Biochemist: The target is a VRR-NUC domain-containing protein from Caudoviricetes, with this sequence: MRAAKVDANQKEIVEALRKIGCTVQILSSVGKGCPDILIGFRGSNYLAELKDGKKPKSEQKLTPDQVKWHSLWNGQVNVINSVEDAIKLVNK

The starting design is an 85-residue minibinder: MTEEEKKKLAYGVYEVVLMQSKVNNLTAEEFYEMAKDYLDEFIADILKDPELKEAFLKFLKENPPESPELYEGYKKVIEEVEKKQ

Predicted complex (target, then binder):
């Protein structure tokens, strides 16, 4: 029995980021709307919420806690819904 | 919440709508519906204060969506906020 839902899309995205040289810290257990991961790459940090781009748009909505966290955070927060999006984010 | 915190929440909620519209390639109608739902859920009480409503309208008008295809939905959002009491 899964104690926490592990999104195959999340594992794929994190694995891809690490493969191209990113460091990735998982933040999912913090809760209360905190983004899923922190990414370090070439001197920059990226906070990102992970959604599954293969799901309907309604299933990719931020939860109320996530909306508040994103709205009140004084830095950048991103949403990544695919490996391609993740790679584009860090190669900006 | 202080006045500054209310502005920050209201502006941030709209910025979330802008970000979500890009991530999910929303249509103009989907943009309007999401914006209306989020404004109603998170900042409706804030917008009852005329000074905060005016500040929010200024912020909306200064921050249009990047995609021209969303402009009809964006105008509906502005009209929706202008008509609130």
């Amino acid at each position: 029995m899964r104690a926490a839902k592990v999104d195959a899309n999340q594992k794929e995205i994190v694995e891809a980021l690490r493969k191209i040289g990113c460091t990735v810290q998982i933040l999912s257990s913090v809760g209360k709307g905190c983004p899923d991961i922190l990414i370090g790459f070439r001197g920059s940090n990226y906070l990102a919420e992970l959604k599954d781009g293969k799901k309907p748009k309604s299933e990719q909505k931020l939860t109320p806690d996530q909306v508040k966290w994103h709205s009140l955070w004084n830095g950048q927060v991103n949403v990544i819904n695919s490996v391609e999006d993740a790679i584009k984010l860090v190669n900006k | 919440m202080t006045e500054e915190e209310k502005k920050k929440l209201a502006y941030g909620v709209y910025e979330v709508v802008l970000m979500q519209s890009k991530v999910n390639n929303l249509t103009a109608e989907e943009f309007y519906e999401m914006a209306k739902d989020y404004l109603d859920e998170f900042i409706a009480d804030i917008l009852k204060d005329p000074e905060l409503k005016e500040a929010f309208l200024k912020f909306l008008k200064e921050n249009p969506p990047e995609s021209p295809e969303l402009y009809e939905g964006y105008k509906k959002v502005i009209e929706e906020v202008e008509k609130k009491q």

Where do they meet?

Structural biologist: The binder's first two helices lie across a target surface running from Lys57, Gln60 and Lys61, past Leu62, to a helix bearing Pro64, Val67, Lys68, His70, Ser71 and Leu72. The target's Asn74, Val79 and Asn81 extend the site. All the structures and changes in binding here come from computation, not measurement.

Biochemist: The starting design is our first parent sequence. What does the substitution F42N do?

Structural biologist: It is expected to make a much stronger binder. In binder helix 2, Phe42 rests against the target's Pro64, Val67 and Lys68, whereas the smaller Asn42 touches only Val67. Meanwhile the binder's Leu9 reaches target Lys68, and its Val13 reaches target Val67, so removing the ring may let helix 1 settle more snugly. F42N enters the parent sequence.

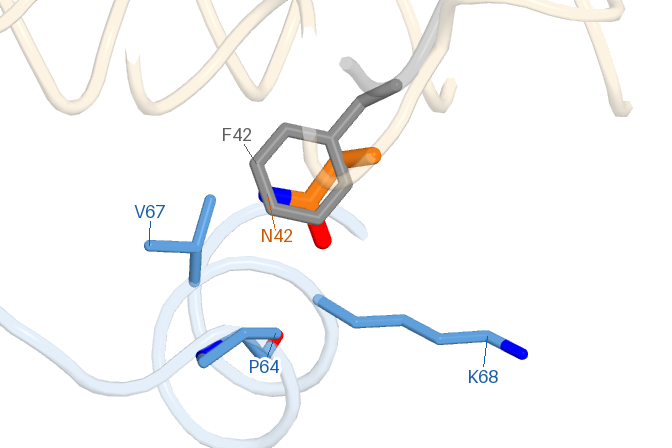
F42N near target Pro64, Val67 and Lys68, with the old side chain gray, the new one orange and target residues blue. Throughout, dashed lines are the polar contacts of just the one model drawn; the text follows the consensus of the predictions, so the two can differ.

Biochemist: How does L9K fare?

Structural biologist: A much weaker binder is expected. Leu9, in binder helix 1, lies against target Lys68 and Leu72, and lysine keeps only Leu72. The backbone hydrogen bonds from binder Gly12 and Val13 to target Ser71 also disappear. This spot probably suits a hydrophobic side chain, and a positive charge near target Lys68 may add repulsion.

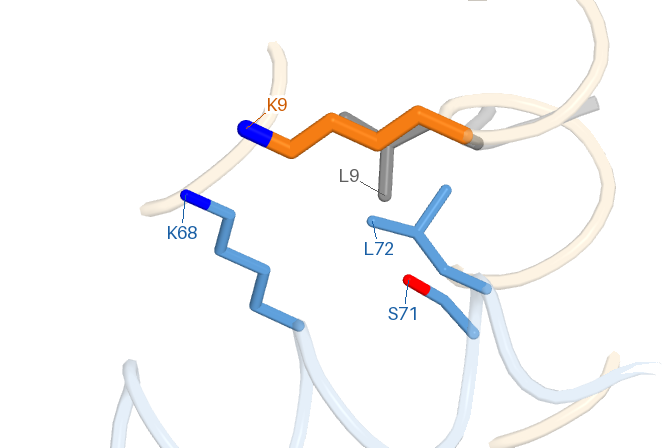
L9K beside target Lys68, Ser71 and Leu72.

Biochemist: And K8Q+L9R+E30N?

Structural biologist: That variant is expected to be a much weaker binder, and it cannot be placed reliably on the target. In the parent sequence, Lys8 hydrogen-bonds to target Asn74, Leu9 meets target Lys68 and Leu72, and Glu30 forms a salt bridge with target Lys57. All are put at risk together, so no single substitution takes the blame.

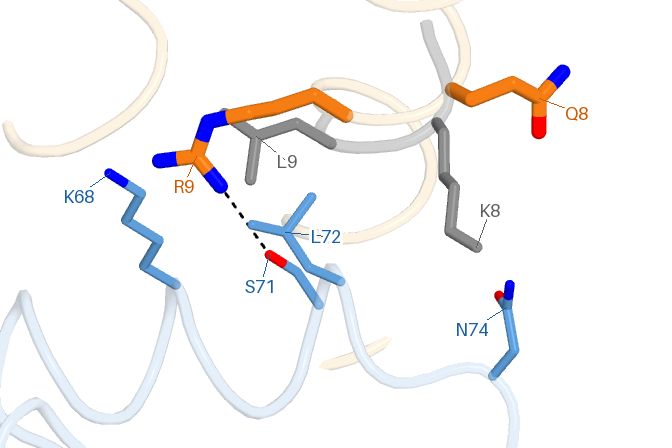
L9R and K8Q with target Lys68, Ser71, Leu72 and Asn74.

Biochemist: What comes of V16I+V23T?

Structural biologist: The pair is expected to give a stronger binder. Both sit in binder helix 1. Val16 touches target His70, while the longer Ile16 meets target Leu62 and Val67, a plausible hydrophobic match. Binder Val23 contacts target Val79 and hydrogen-bonds through its backbone to Asn81; Thr23 simply rests against Asn81. The binder's Met34 gains target Lys61, although its Leu9 loses target Lys68 and Leu72. The credit cannot be divided, and both substitutions join the parent sequence.

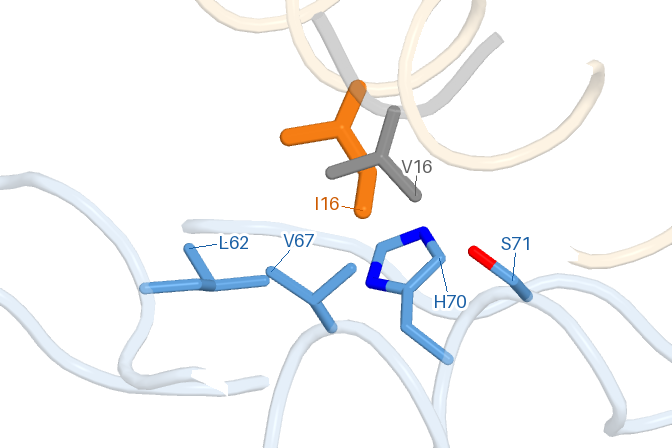
V16I among target Leu62, Val67, His70 and Ser71.

Biochemist: What about M34F?

Structural biologist: It is expected to bind about as well as the parent sequence. Met34, in binder helix 2, touches target Lys61, and phenylalanine adds target Lys57. The salt bridge to Lys61 passes from binder Glu41 to Asp37, and binder Leu26 loses Lys57. Gains and losses seem to cancel, and methionine stays.

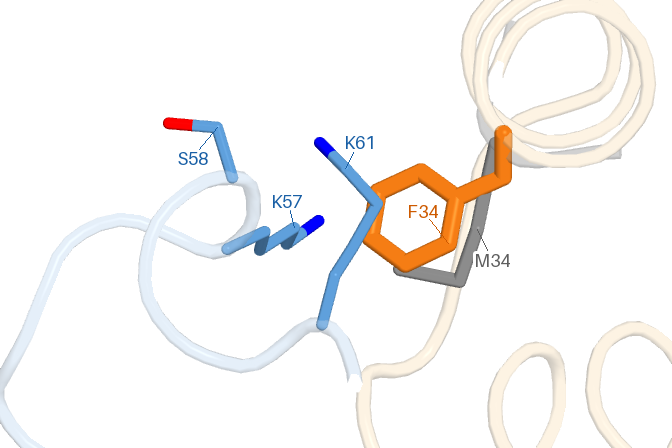
M34F near target Lys57, Ser58 and Lys61.

Biochemist: How does the trial of L9T+E30Q+Y38F turn out?

Structural biologist: We expect a much weaker binder, with no dependable model of the complex. In the parent sequence, Leu9 now touches target Val67, and Glu30 pairs with target Lys57. Tyr38, in binder helix 2, lies against target Lys61, Leu62 and Val67 and hydrogen-bonds to the Leu62 backbone. The substitutions remove hydrophobic bulk, a charge and a hydroxyl, any of which could matter.

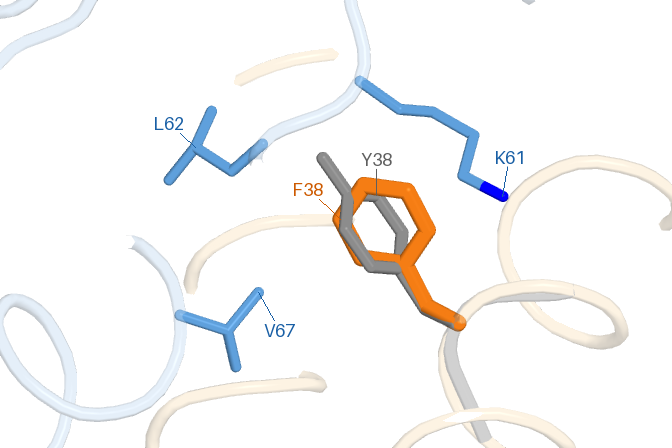
Y38F, laid onto the earlier design's pose, with target Lys61, Leu62 and Val67.

Biochemist: What does Q20D do?

Structural biologist: The result is expected to be a weaker binder. Gln20, in binder helix 1, hydrogen-bonds to the backbone of target Gln60, but aspartate finds no lasting partner. It is shorter and lacks the amide's hydrogen-bond donor, which probably explains the loss. The binder's Thr23 also parts from target Asn81, and its Met34 from target Lys61.

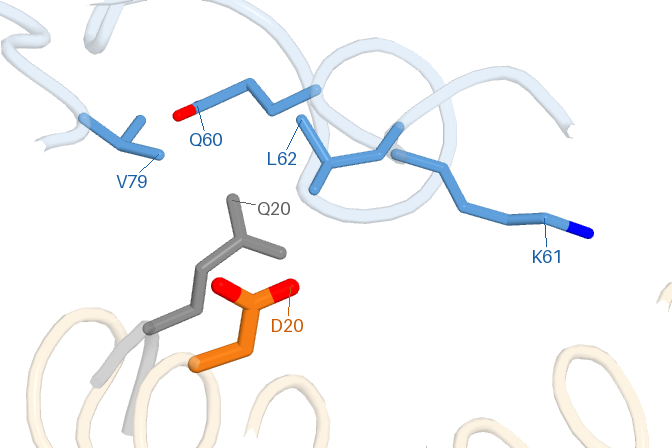
Q20D with target Gln60, Lys61, Leu62 and Val79.

Biochemist: And E30W?

Structural biologist: This one is expected to be a much weaker binder. Glu30, in binder helix 2, both lies against target Lys57 and forms a salt bridge with it. Tryptophan keeps the contact without the charge pairing, and binder Asn24 loses its backbone hydrogen bond to the same lysine. Since this substitution stands alone, it suggests that bulk cannot replace the negative charge.

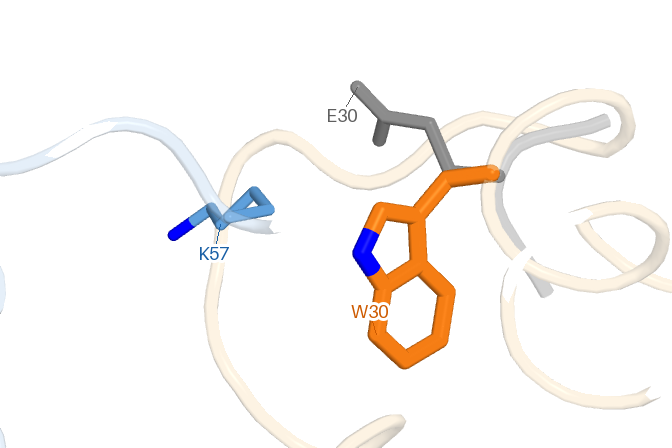
E30W beside target Lys57.

Biochemist: What happens with I16T+E30Y?

Structural biologist: Together they are expected to make a much weaker binder. Binder Thr16 hydrogen-bonds to target Ser71 but gives up isoleucine's contacts with target Leu62 and Val67. Binder Tyr30 touches target Lys57 and Lys61 and bonds to the Lys57 backbone, without a salt bridge. The new hydrogen bonds apparently fail to repay what is lost.

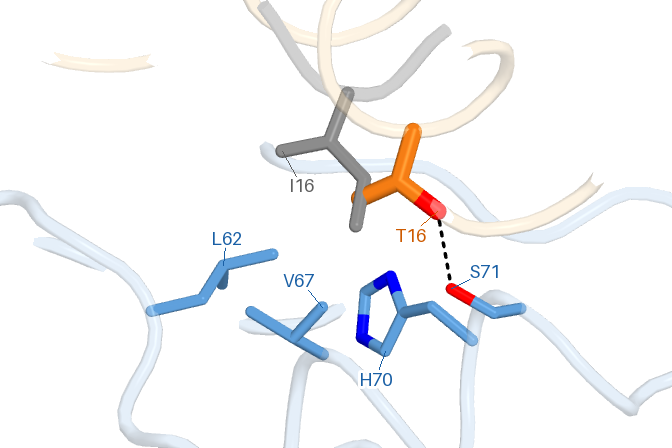
I16T among target Leu62, Val67, His70 and Ser71.

Biochemist: How about I16K+Y38F?

Structural biologist: Again the expectation is a much weaker binder. Binder Lys16 keeps target Leu62, loses Val67, and hydrogen-bonds to target His70 and the Val77 backbone. Binder Phe38 keeps target Lys61 and Val67 but loses both the contact and the hydrogen bond with Leu62. The cost could come from a charge in a hydrophobic patch, the missing hydroxyl, or both.

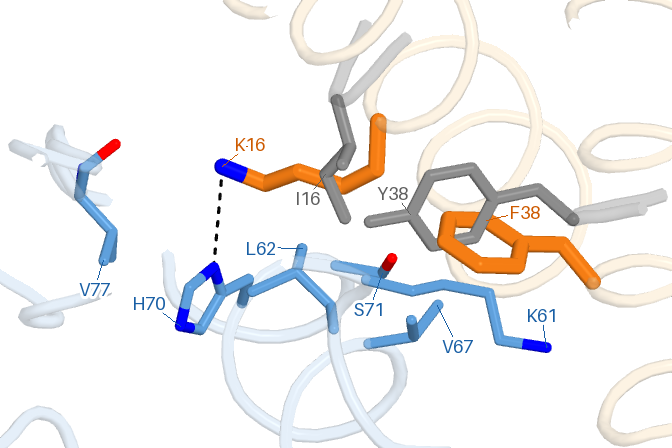
I16K and Y38F with target Lys61, Leu62, Val67, His70 and Val77.

Biochemist: What is the outcome for M34Y?

Structural biologist: Expected binding is essentially unchanged. Where binder Met34 touches only target Lys61, tyrosine also reaches target Lys57 and hydrogen-bonds to its backbone. As with phenylalanine, binder Asp37 replaces Glu41 in the salt bridge to Lys61. The position seems to accept a ring without profiting from it, so the parent sequence keeps methionine.

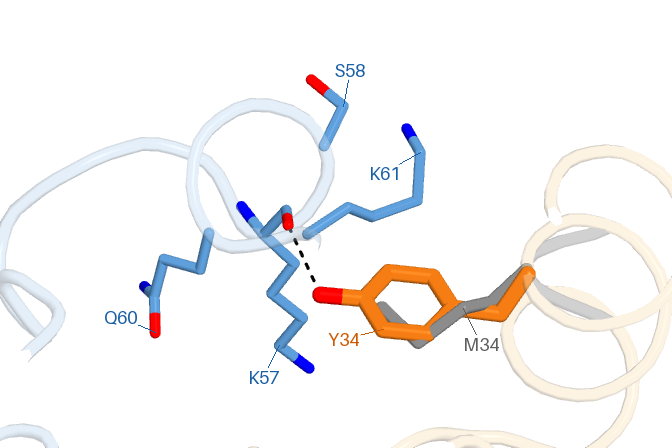
M34Y near target Lys57, Ser58, Gln60 and Lys61.

Biochemist: And I16A+N24L+F56Y?

Structural biologist: That combination is expected to be a weaker binder. Binder Ala16 only grazes target Leu62 and no longer reaches Val67. At the end of binder helix 1, Leu24 retains the backbone bond to target Lys57 and lies against Lys57 and Gln60, but loses asparagine's hydrogen bond to Gln60. Position 56, in binder helix 3, has no persistent target contact with either ring. Lost packing at position 16 is a plausible cause, though it is not isolated.

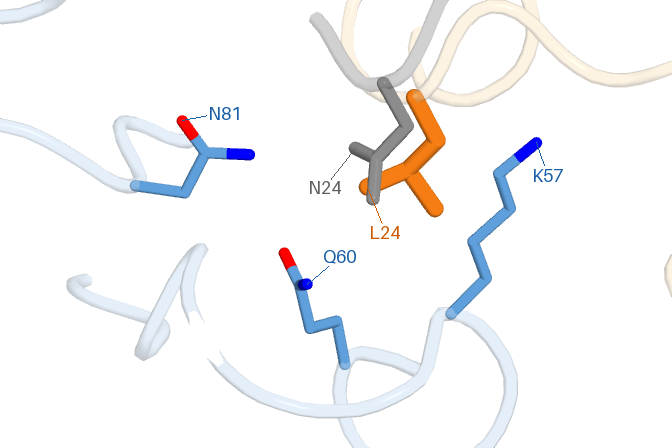
N24L with target Lys57, Gln60 and Asn81.

Biochemist: What does N24Y+E30Y give?

Structural biologist: A weaker binder is expected here too. Binder Tyr24 touches target Lys57 and Gln60 and still hydrogen-bonds to Gln60, but the backbone bond to Lys57 is gone. Binder Tyr30 leans on Lys57 without pairing with its charge. That missing salt bridge would fit the other trials at position 30.

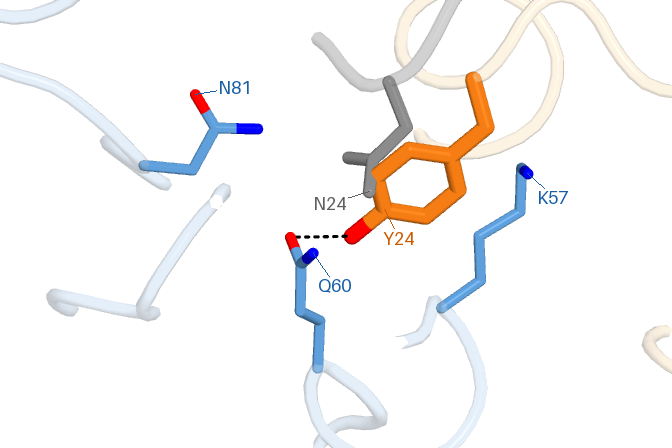
N24Y with target Lys57, Gln60 and Asn81.

Biochemist: How does E15R+N24M+L39M fare?

Structural biologist: It is expected to be a stronger binder. Binder Met24 lies along target Lys57 and Gln60, without the hydrogen bonds of Asn24. In binder helix 1, Arg15 just brushes target Ser71, whereas Glu15 has no stable contact, and Glu5 gains target Leu72. Position 39, in binder helix 2, makes no lasting target contact before or after. These contacts do not clearly explain the gain. All three substitutions pass into the parent sequence.

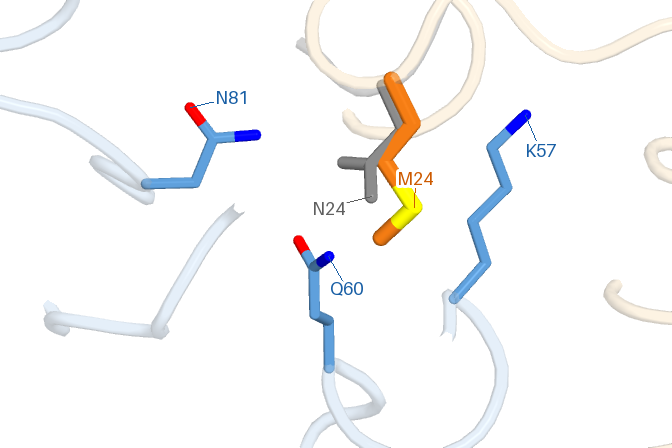
N24M with target Lys57, Gln60 and Asn81.

Biochemist: What about G12Y+N42I?

Structural biologist: The pair is expected to yield a much weaker binder, and its position on the target is uncertain. In the parent sequence, Gly12 in helix 1 skims target Ser71, and Asn42 touches target Val67. Tyrosine may not fit where glycine sits, and isoleucine returns hydrophobic bulk to position 42. Either could be responsible.

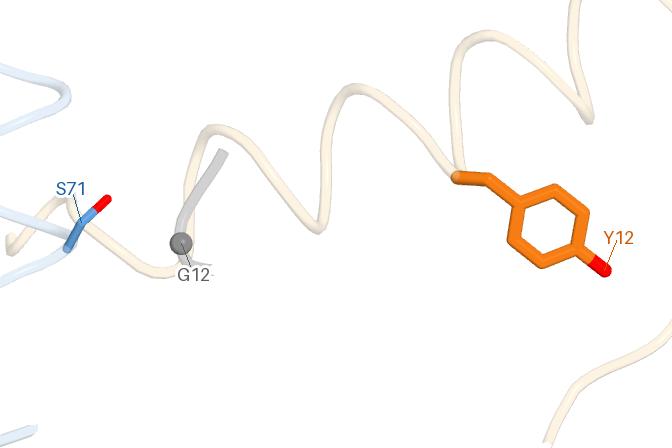
G12Y, laid onto the earlier design's pose, beside target Ser71.

Biochemist: And E30H+Y38K?

Structural biologist: We expect a much weaker binder, and no trustworthy bound arrangement emerges. The binder gives up the acid that pairs with target Lys57 and the ring that covers target Lys61, Leu62 and Val67. A new lysine facing this positively charged surface may also be repelled.

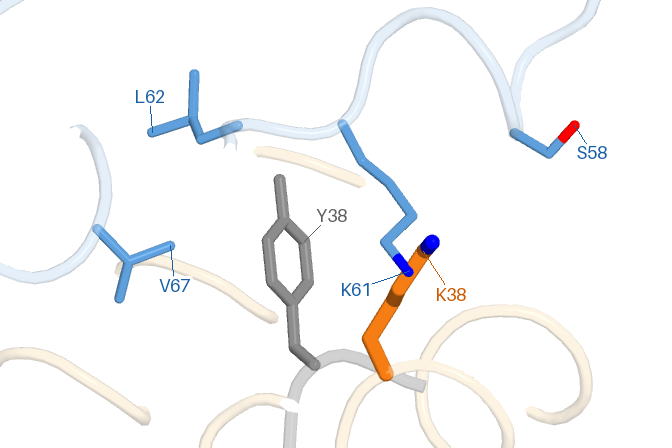
Y38K, laid onto the earlier design's pose, with target Ser58, Lys61, Leu62 and Val67.

Biochemist: What comes of M19L+M34E+Y38Q?

Structural biologist: This variant is also expected to be a much weaker binder, with a placement too uncertain to read contacts from. In the parent sequence, Met19 in helix 1 rests on target Val79, and Met34 only lightly meets target Lys57 and Lys61. Glutamine probably cannot reproduce the broad packing of binder Tyr38, but the other substitutions may contribute.

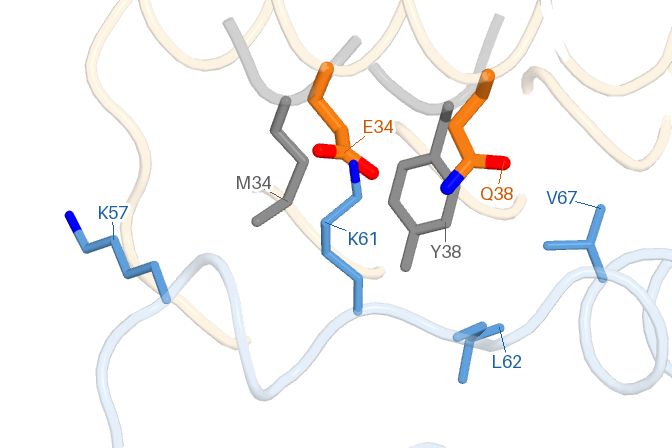
Y38Q and M34E with target Lys57, Lys61, Leu62 and Val67.

Biochemist: Which design comes out best overall?

Structural biologist: The one carrying E15R+V16I+V23T+N24M+L39M+F42N, which is expected to be a much stronger binder than the start and has a confidently predicted interface. Its sequence is: MTEEEKKKLAYGVYRIVLMQSKTMNLTAEEFYEMAKDYMDENIADILKDPELKEAFLKFLKENPPESPELYEGYKKVIEEVEKKQ

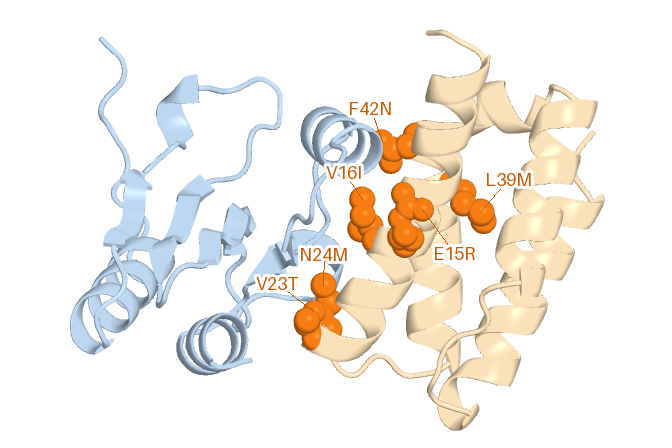
The final complex, with the target pale blue, the binder pale orange and side chains that differ from the start as orange spheres.

Biochemist: So what does this target want from a binder?

Structural biologist: The predictions favor hydrophobic cover for target Leu62 and Val67, supplied by the binder's Leu9, Ile16 and Tyr38, with the tyrosine also bonding to the target backbone. Around that, they favor binder Glu30 for its salt bridge to target Lys57, and binder Gln20 for reaching the backbone of target Gln60. At binder position 42, the small, polar asparagine does far better than phenylalanine. Single substitutions support the choices at 9, 20, 30 and 42, while those at 16 and 38 rest on combinations.

At the edges, the favored design sets its Lys8 against target Leu72 and Asn74, its Met19 on target Val79, its Thr23 by target Asn81, its Met24 along target Lys57 and Gln60, and its Glu41 opposite target Lys61. Binder position 34 accepts methionine or an aromatic ring about equally.

The predictions discourage positive or small side chains at binder positions 9 and 16, aspartate at 20, losing the acid at 30, replacing Tyr38 and, more tentatively, bulk at 12. They favor keeping the hydrophobic packing and the salt bridge to target Lys57 over trading them for new hydrogen bonds.